# Designing a minibinder for a Bacteroidota aspartyl protease family protein

Target: MSKSLTLKGAGILRVIETPIIIHNPATNNSIKYSAIWDTGATGSVITKKVSADLGLIPTGMSHVNTANGVAIQRTFTVDISFTNGAKAEGIAVTELDDLAGDSEVLIGMDLISLGDFSITNHNGKTCMSFRIPSAHEIDYVASPNFGVVKVTPAASVPQAKPNDKCPCGSGEKYKRCHGKR

Starting binder: MSEAERRFVKVVEDLLPQAERLAARREGEYVFLLYPHKIGVGEMSGEEYARQLKLLIEAMFRRRGYEVEVDVEVESREGDEVEVDIFVWVRV

Predicted starting complex, target first:
Amino acid sequence: MSKSLTLKGAGILRVIETPIIIHNPATNNSIKYSAIWDTGATGSVITKKVSADLGLIPTGMSHVNTANGVAIQRTFTVDISFTNGAKAEGIAVTELDDLAGDSEVLIGMDLISLGDFSITNHNGKTCMSFRIPSAHEIDYVASPNFGVVKVTPAASVPQAKPNDKCPCGSGEKYKRCHGKR
Amino acid sequence: MSEAERRFVKVVEDLLPQAERLAARREGEYVFLLYPHKIGVGEMSGEEYARQLKLLIEAMFRRRGYEVEVDVEVESREGDEVEVDIFVWVRV
Repeated sequence: MSKSLTLKGAGILRVIETPIIIHNPATNNSIKYSAIWDTGATGSVITKKVSADLGLIPTGMSHVNTANGVAIQRTFTVDISFTNGAKAEGIAVTELDDLAGDSEVLIGMDLISLGDFSITNHNGKTCMSFRIPSAHEIDYVASPNFGVVKVTPAASVPQAKPNDKCPCGSGEKYKRCHGKR
Repeated sequence: MSEAERRFVKVVEDLLPQAERLAARREGEYVFLLYPHKIGVGEMSGEEYARQLKLLIEAMFRRRGYEVEVDVEVESREGDEVEVDIFVWVRV
């Protein structure tokens, strides 16, 4: 069964932020945080507030590409729950001092690639959605009308054929009842 | 398959199959020795780090259904970096 979540903005969202739950695998303690979703990040990130709040210990090191070059940062092992009930276990997350805005977690491609992720901006309102596992491919080049509701002309709705009984229940052939026009 | 460098988590995940292969040597038990490289622990003592690492490894094995005992011993400390020995006894 797929597990999905959706964020709808009242207008265009410049940042995609959703709730996320971070678990300490050693204790099963967990805390909810705000997370930024970032397809430009190869790995997911936590702030030092998260590692301190949950009492996490460092379990590895990662090279992180920054605007100022490559840095070596500690990594921690966490479990991550999405609000839809999906859980990713044993995720190595890189620790940074802080993130932009008020978020304490960054969801990178290591997690986004577990499912289908979309952002649409129809009528000036952002709709972000994510589901696990992946169930679809969307290719607007191959299918430029993907997601556009096809309007069935009234004449192509299953109409009674001329010799069918009229759907009104009269018992007459359609051509002799409602099909006269 | 070439392995990306997340040595600790990868070691736990890679060692479970090896643990099963080794169990026949010790009446359904085996001993595995793992050495993470030096790791910075900040202000945490090496002994407290070792204690919490033991709990983490035990939790990760036990959630996969293994019966385990883990010991972590501090081998050395240089500044904020510790080196530890990890001993895992797994019963299948």

All structures and binding effects here are computed estimates that only experiments could confirm.

## E5→N, F8→L, L53→V and R63→K

Q: How is this design expected to bind relative to the reference, the best design so far (here, the starting binder)?

A: Likely far worse. In the reference's first helix, E5 grazes target M61 and F8 packs on target T59. In its second, L53 meets target I57, and R63 forms a salt bridge with target D79. The variant has no reliable pose. Smaller side chains may loosen the packing, but no single mutation can be blamed.

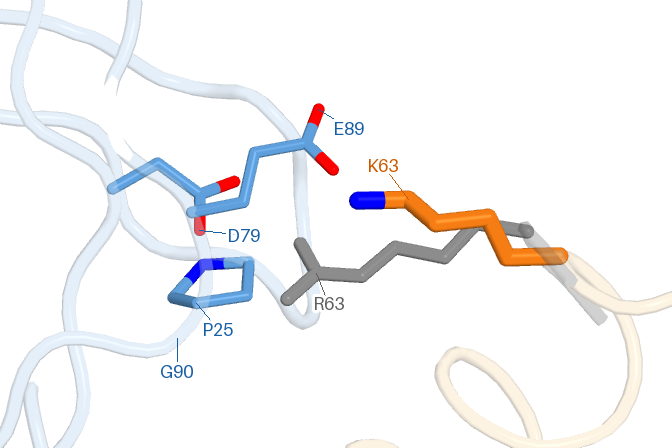
R63→K near target D79 and E89, with the old side chain gray, the new one orange and target residues blue. The close-ups each come from a single predicted structure, whose polar contacts are dashed; some don't hold up in repeat predictions, and the text doesn't count them.

## F8→L and L56→F

Q: Before I order this pair, does it hurt predicted binding?

A: Yes, badly. Binder L56, in the second helix, normally nestles against target loop residues P25, A26 and I57. A rigid ring may fit poorly there, or the loss of F8 may matter more. The binder cannot be placed confidently enough to tell.

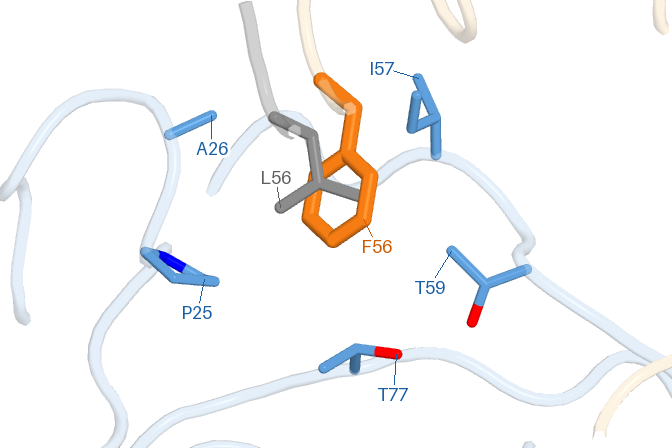
L56→F beside target P25, A26 and I57.

## I39→T and A59→N

Q: With these mutations, would the complex be more or less stable?

A: Much less stable, by prediction, with no dependable pose. Binder I39, on the second strand, lies across target P58, T59 and G60, while A59 in the second helix brushes target P25 and A26. Both replacements add polarity, which probably suits these packing sites poorly.

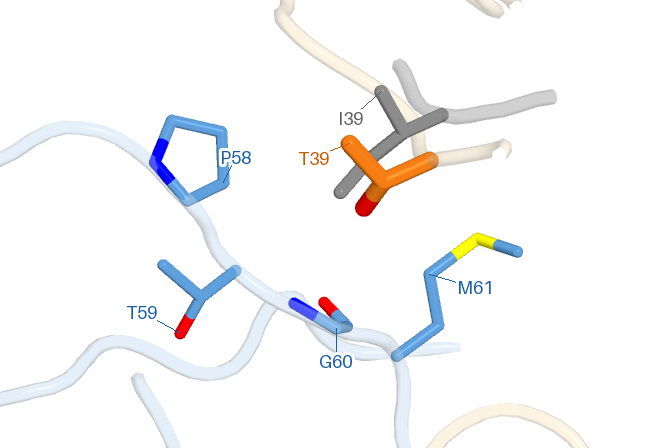
I39→T beside target P58, T59 and G60.

## G40→W, G42→Y, Y49→L and A59→M

Q: Would this variant be a stronger or weaker candidate?

A: Far weaker, the prediction suggests, and its placement is uncertain. Binder Y49, in the second helix, packs on target I57 and P58 and hydrogen-bonds to the P58 backbone, which leucine's side chain cannot do. The other mutations add bulk near target R74 (strand G40, loop G42) and P25 (A59), so crowding is also possible.

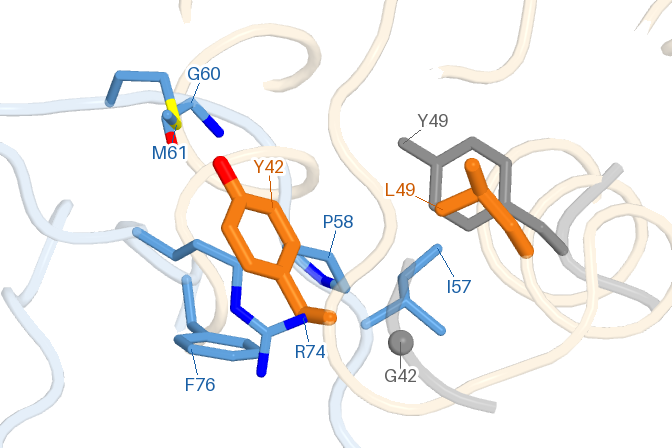
Y49→L and G42→Y near target I57, P58 and R74.

## G40→P and E43→K

Q: Do these mutations make a weaker binder?

A: Yes, a weaker one is predicted. Binder P40 keeps glycine's backbone hydrogen bond to target R74 and adds packing on target M61 and R74. Binder loop position 43 makes no lasting contact either way. The contacts do not explain the decline.

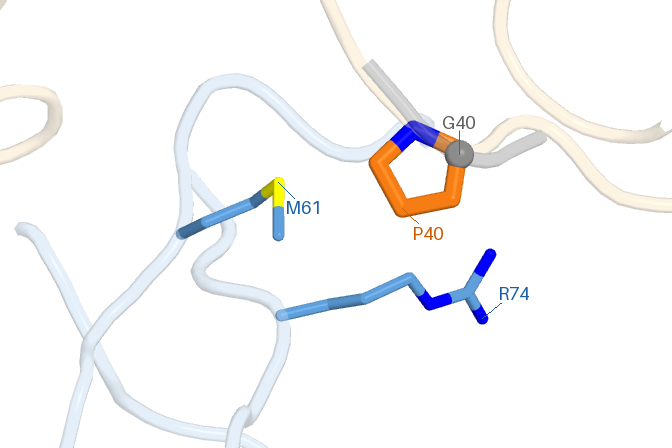
G40→P beside target M61 and R74.

## F8→L and G42→A

Q: What is the expected binding outcome relative to the reference?

A: Likely severely impaired. Binder F8 rests on target T59 and G42 skims target R74, but the variant finds no trustworthy pose. F8→L recurs in such designs, hinting that the ring matters here, although losing a flexible loop glycine could also be responsible.

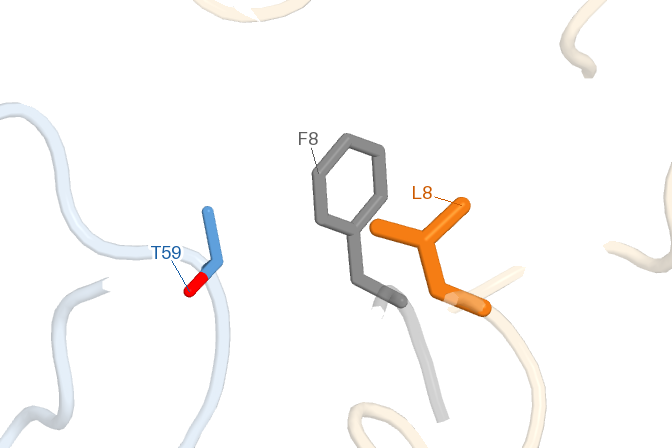
F8→L beside target T59.

## V12→E and H37→L

Q: If I order this design, should I expect binding to suffer?

A: No, the pair is predicted to help. Neither original residue holds a steady contact. Now E12, in the binder's first helix, packs on target G90, strand residue L37 grazes target T59, and binder F8 reaches target M61. The broader contact may explain the gain. This becomes the reference.

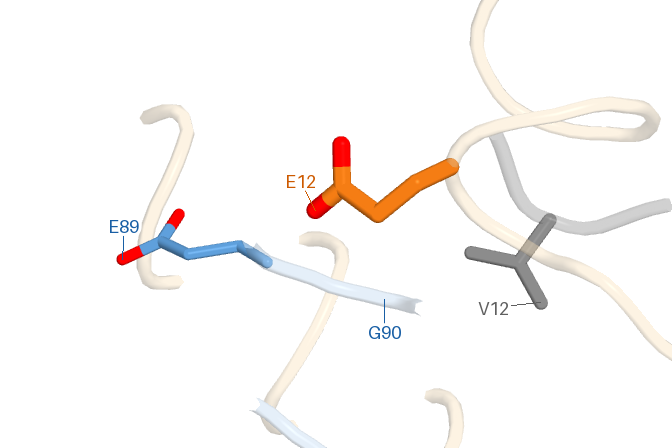
V12→E near target E89 and G90.

## E12→I and G40→A

Q: Would these mutations make the complex more or less stable?

A: About equally stable in the model. Binder position 12 moves from target G90 to T77, and A40 loses glycine's hydrogen bond to target R74. Perhaps in compensation, binder V9 and V11 gain backbone hydrogen bonds with target M61 and T59, respectively. The reference stays.

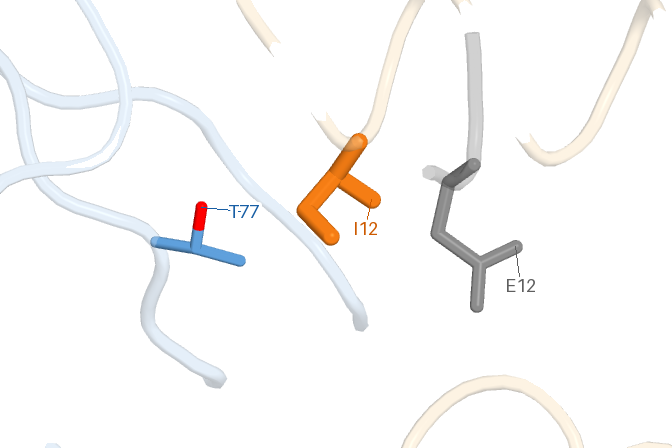
E12→I beside target T77.

## A4→E, G40→K, M44→I and A59→V

Q: Is this a stronger or weaker candidate for binding?

A: Stronger, according to the prediction. Binder K40 trades the bond to target R74 for packing on target M61, and V59 turns a light touch into packing on target P25. In the binder's loop, I44 only brushes target I57, where methionine packed, while E4 in the first helix makes no steady contact.

Binder V11 also gains a backbone bond with target T59, and E12 leaves target G90, now hydrogen-bonding to target T59 and T77. Valine's added nonpolar surface plausibly helps, but its share is unknown. All four mutations enter the reference.

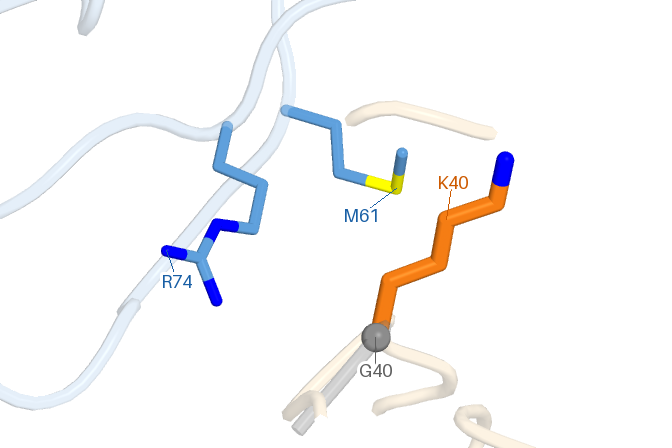
G40→K near target M61 and R74.

## E5→D and L53→Y

Q: Does this pair weaken the binder?

A: Yes, predicted binding falls sharply. Binder D5, like E5, merely grazes target H63. Binder Y53 keeps leucine's contact with target I57 and extends to T59, but binder V11 and E12 lose their hydrogen bonds to the target. The larger ring may be displacing them.

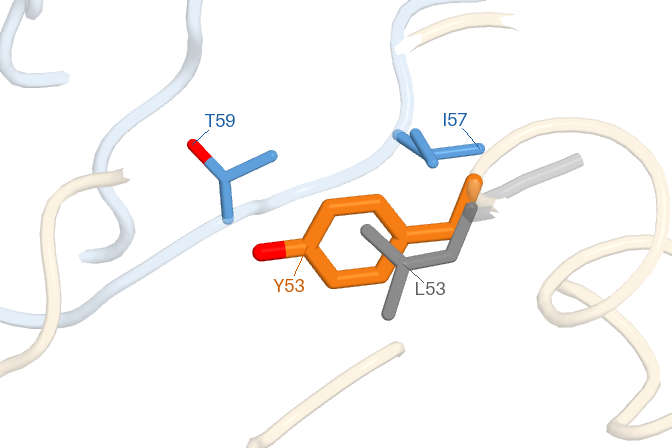
L53→Y beside target I57 and T59.

## E12→L, E13→N, G42→D and L53→N

Q: How should this design compare with the reference?

A: Binding is likely much worse, and no convincing pose emerges. Leucine cannot make binder E12's side-chain hydrogen bonds, and N53 puts a polar amide where leucine met hydrophobic target I57. Binder E13 and G42 only skim target A92 and R74, respectively. Since isoleucine was tolerated at position 12 earlier, the lost glutamate may not be the main cause.

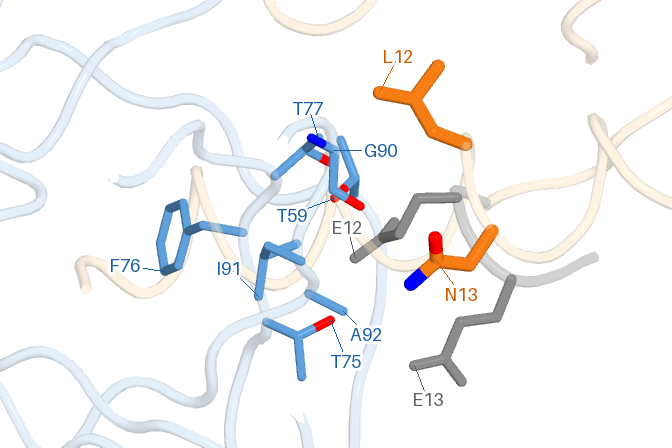
E12→L and E13→N near target T59, T77 and A92.

## E5→L and P36→R

Q: Before these go on the order sheet, do they harm binding?

A: No, computed binding improves. Binder L5 gives up a faint contact with target H63, and strand position 36 has no steady contact before or after. The pose shifts, however. Binder V11 leaves target T59, loop residue Q18 packs on target M61 and hydrogen-bonds to its backbone, and binder M60 reaches target P25. The benefit therefore seems indirect. This is the new reference.

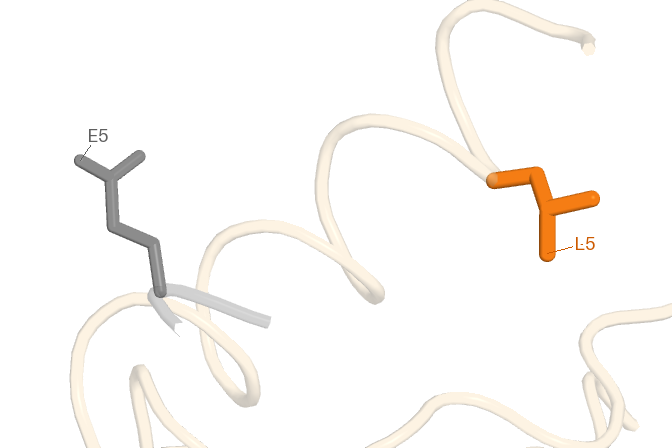
E5→L, with no target residue close enough to be drawn.

## L15→F, Q18→M, Q52→V and L55→I

Q: Would the complex gain or lose stability with these mutations?

A: It is expected to lose stability. Binder M18 packs on target M61 and H63 but lacks glutamine's hydrogen bond, a plausible cost. In the first helix, F15 swaps packing on target T77 for a backbone bond to it and packing on target G90. In the second, V52 retains target I57, and I55 presses closer to target A26. The added packing apparently does not compensate.

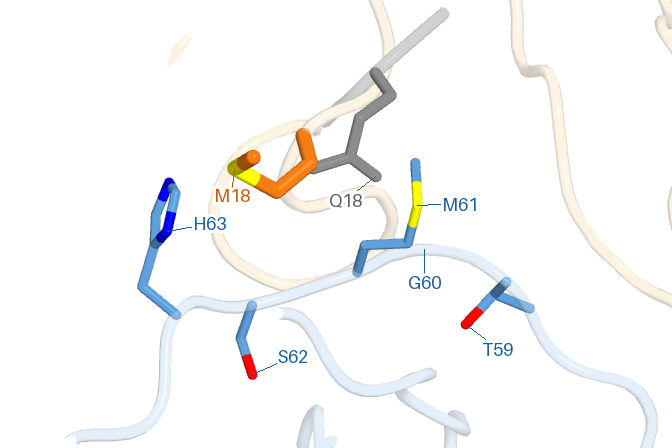
Q18→M beside target M61 and H63.

## A24→G and S76→K

Q: Do these mutations give a stronger or weaker candidate?

A: A far weaker one, as modelled. Neither position, on the binder's first and third strands, holds a target contact before or after. Yet the pose moves, separating binder Q18 from target M61 and binder I39 from target P58. Glycine may destabilize its strand, though that is only an inference.

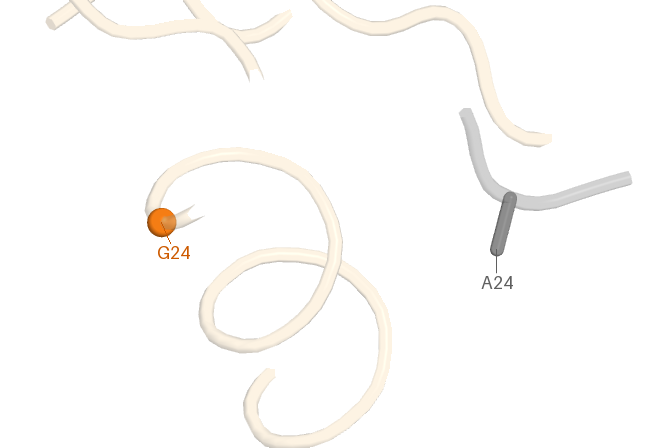
A24→G, with no target residue near enough to show.

## L5→V, L34→V, R36→P and V59→A

Q: Is this variant a weaker binder?

A: Yes, by prediction. Binder helix position 5 and strand positions 34 and 36 still lack steady contacts, while A59 only brushes target P25, where valine packed. The pose shifts, and binder Q18 and M60 lose target M61 and P25, respectively. These losses may outweigh binder L56's new packing on target A26 and I57.

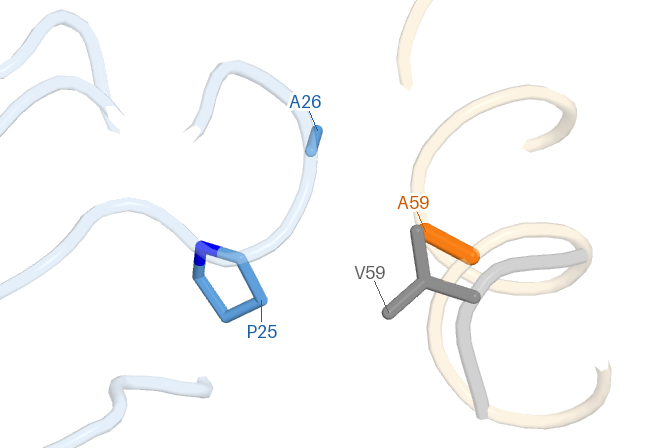
V59→A beside target P25 and A26.

## V59→K and M60→L

Q: What binding outcome is expected against the reference?

A: Likely much poorer binding. Binder K59 leaves target P25 to pack on A26 and hydrogen-bond to its backbone. Next along the second helix, methionine packed on target P25 and G90, whereas L60 just grazes target T77. Losing the nonpolar cover on that proline probably costs more than the new bond returns.

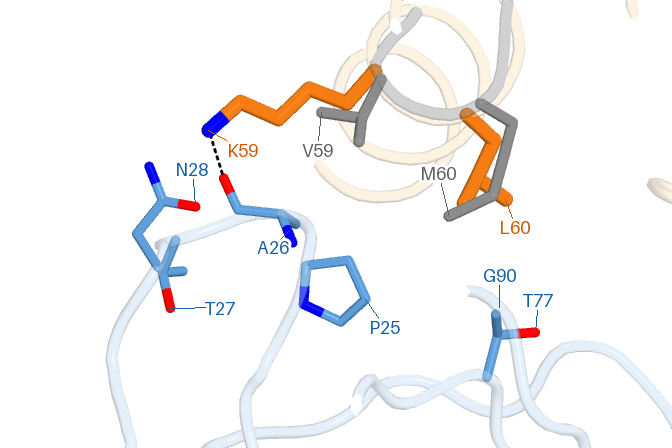
V59→K and M60→L near target P25, A26, T77 and G90.

## What this target wants from a binder

The best design carries A4→E, E5→L, V12→E, P36→R, H37→L, G40→K, M44→I and A59→V. It is predicted to bind far better than the starting binder, with a confidently modelled interface.

Final binder: MSEELRRFVKVEEDLLPQAERLAARREGEYVFLLYRLKIKVGEISGEEYARQLKLLIEVMFRRRGYEVEVDVEVESREGDEVEVDIFVWVRV

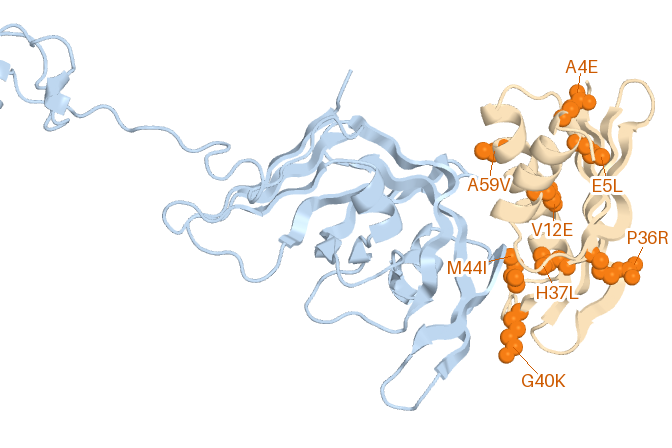
The final complex, with the target pale blue, the binder pale orange and mutated side chains as orange spheres.

The predictions favor nonpolar packing on the target's loops and neighboring strands. Binder I39 covers target P58 through G60, and binder Y49, Q52 and L53 surround target I57. Binder L56, V59 and M60 cover target P25, while binder L15 and L16 meet target T77 and T59, respectively.

They also favor well-placed polar groups: binder Y49 and Q18 hydrogen-bond to the backbones of target P58 and M61. Binder R63 forms salt bridges with target D79 and E89, despite the like charge of nearby target K87.

Designs fare poorly in prediction when they include F8→L, replace binder G42 or L53, or put polar side chains at binder position 39 or 59. Even mutations without target contacts can move the pose. Because every mutation came with others, these preferences remain inferences.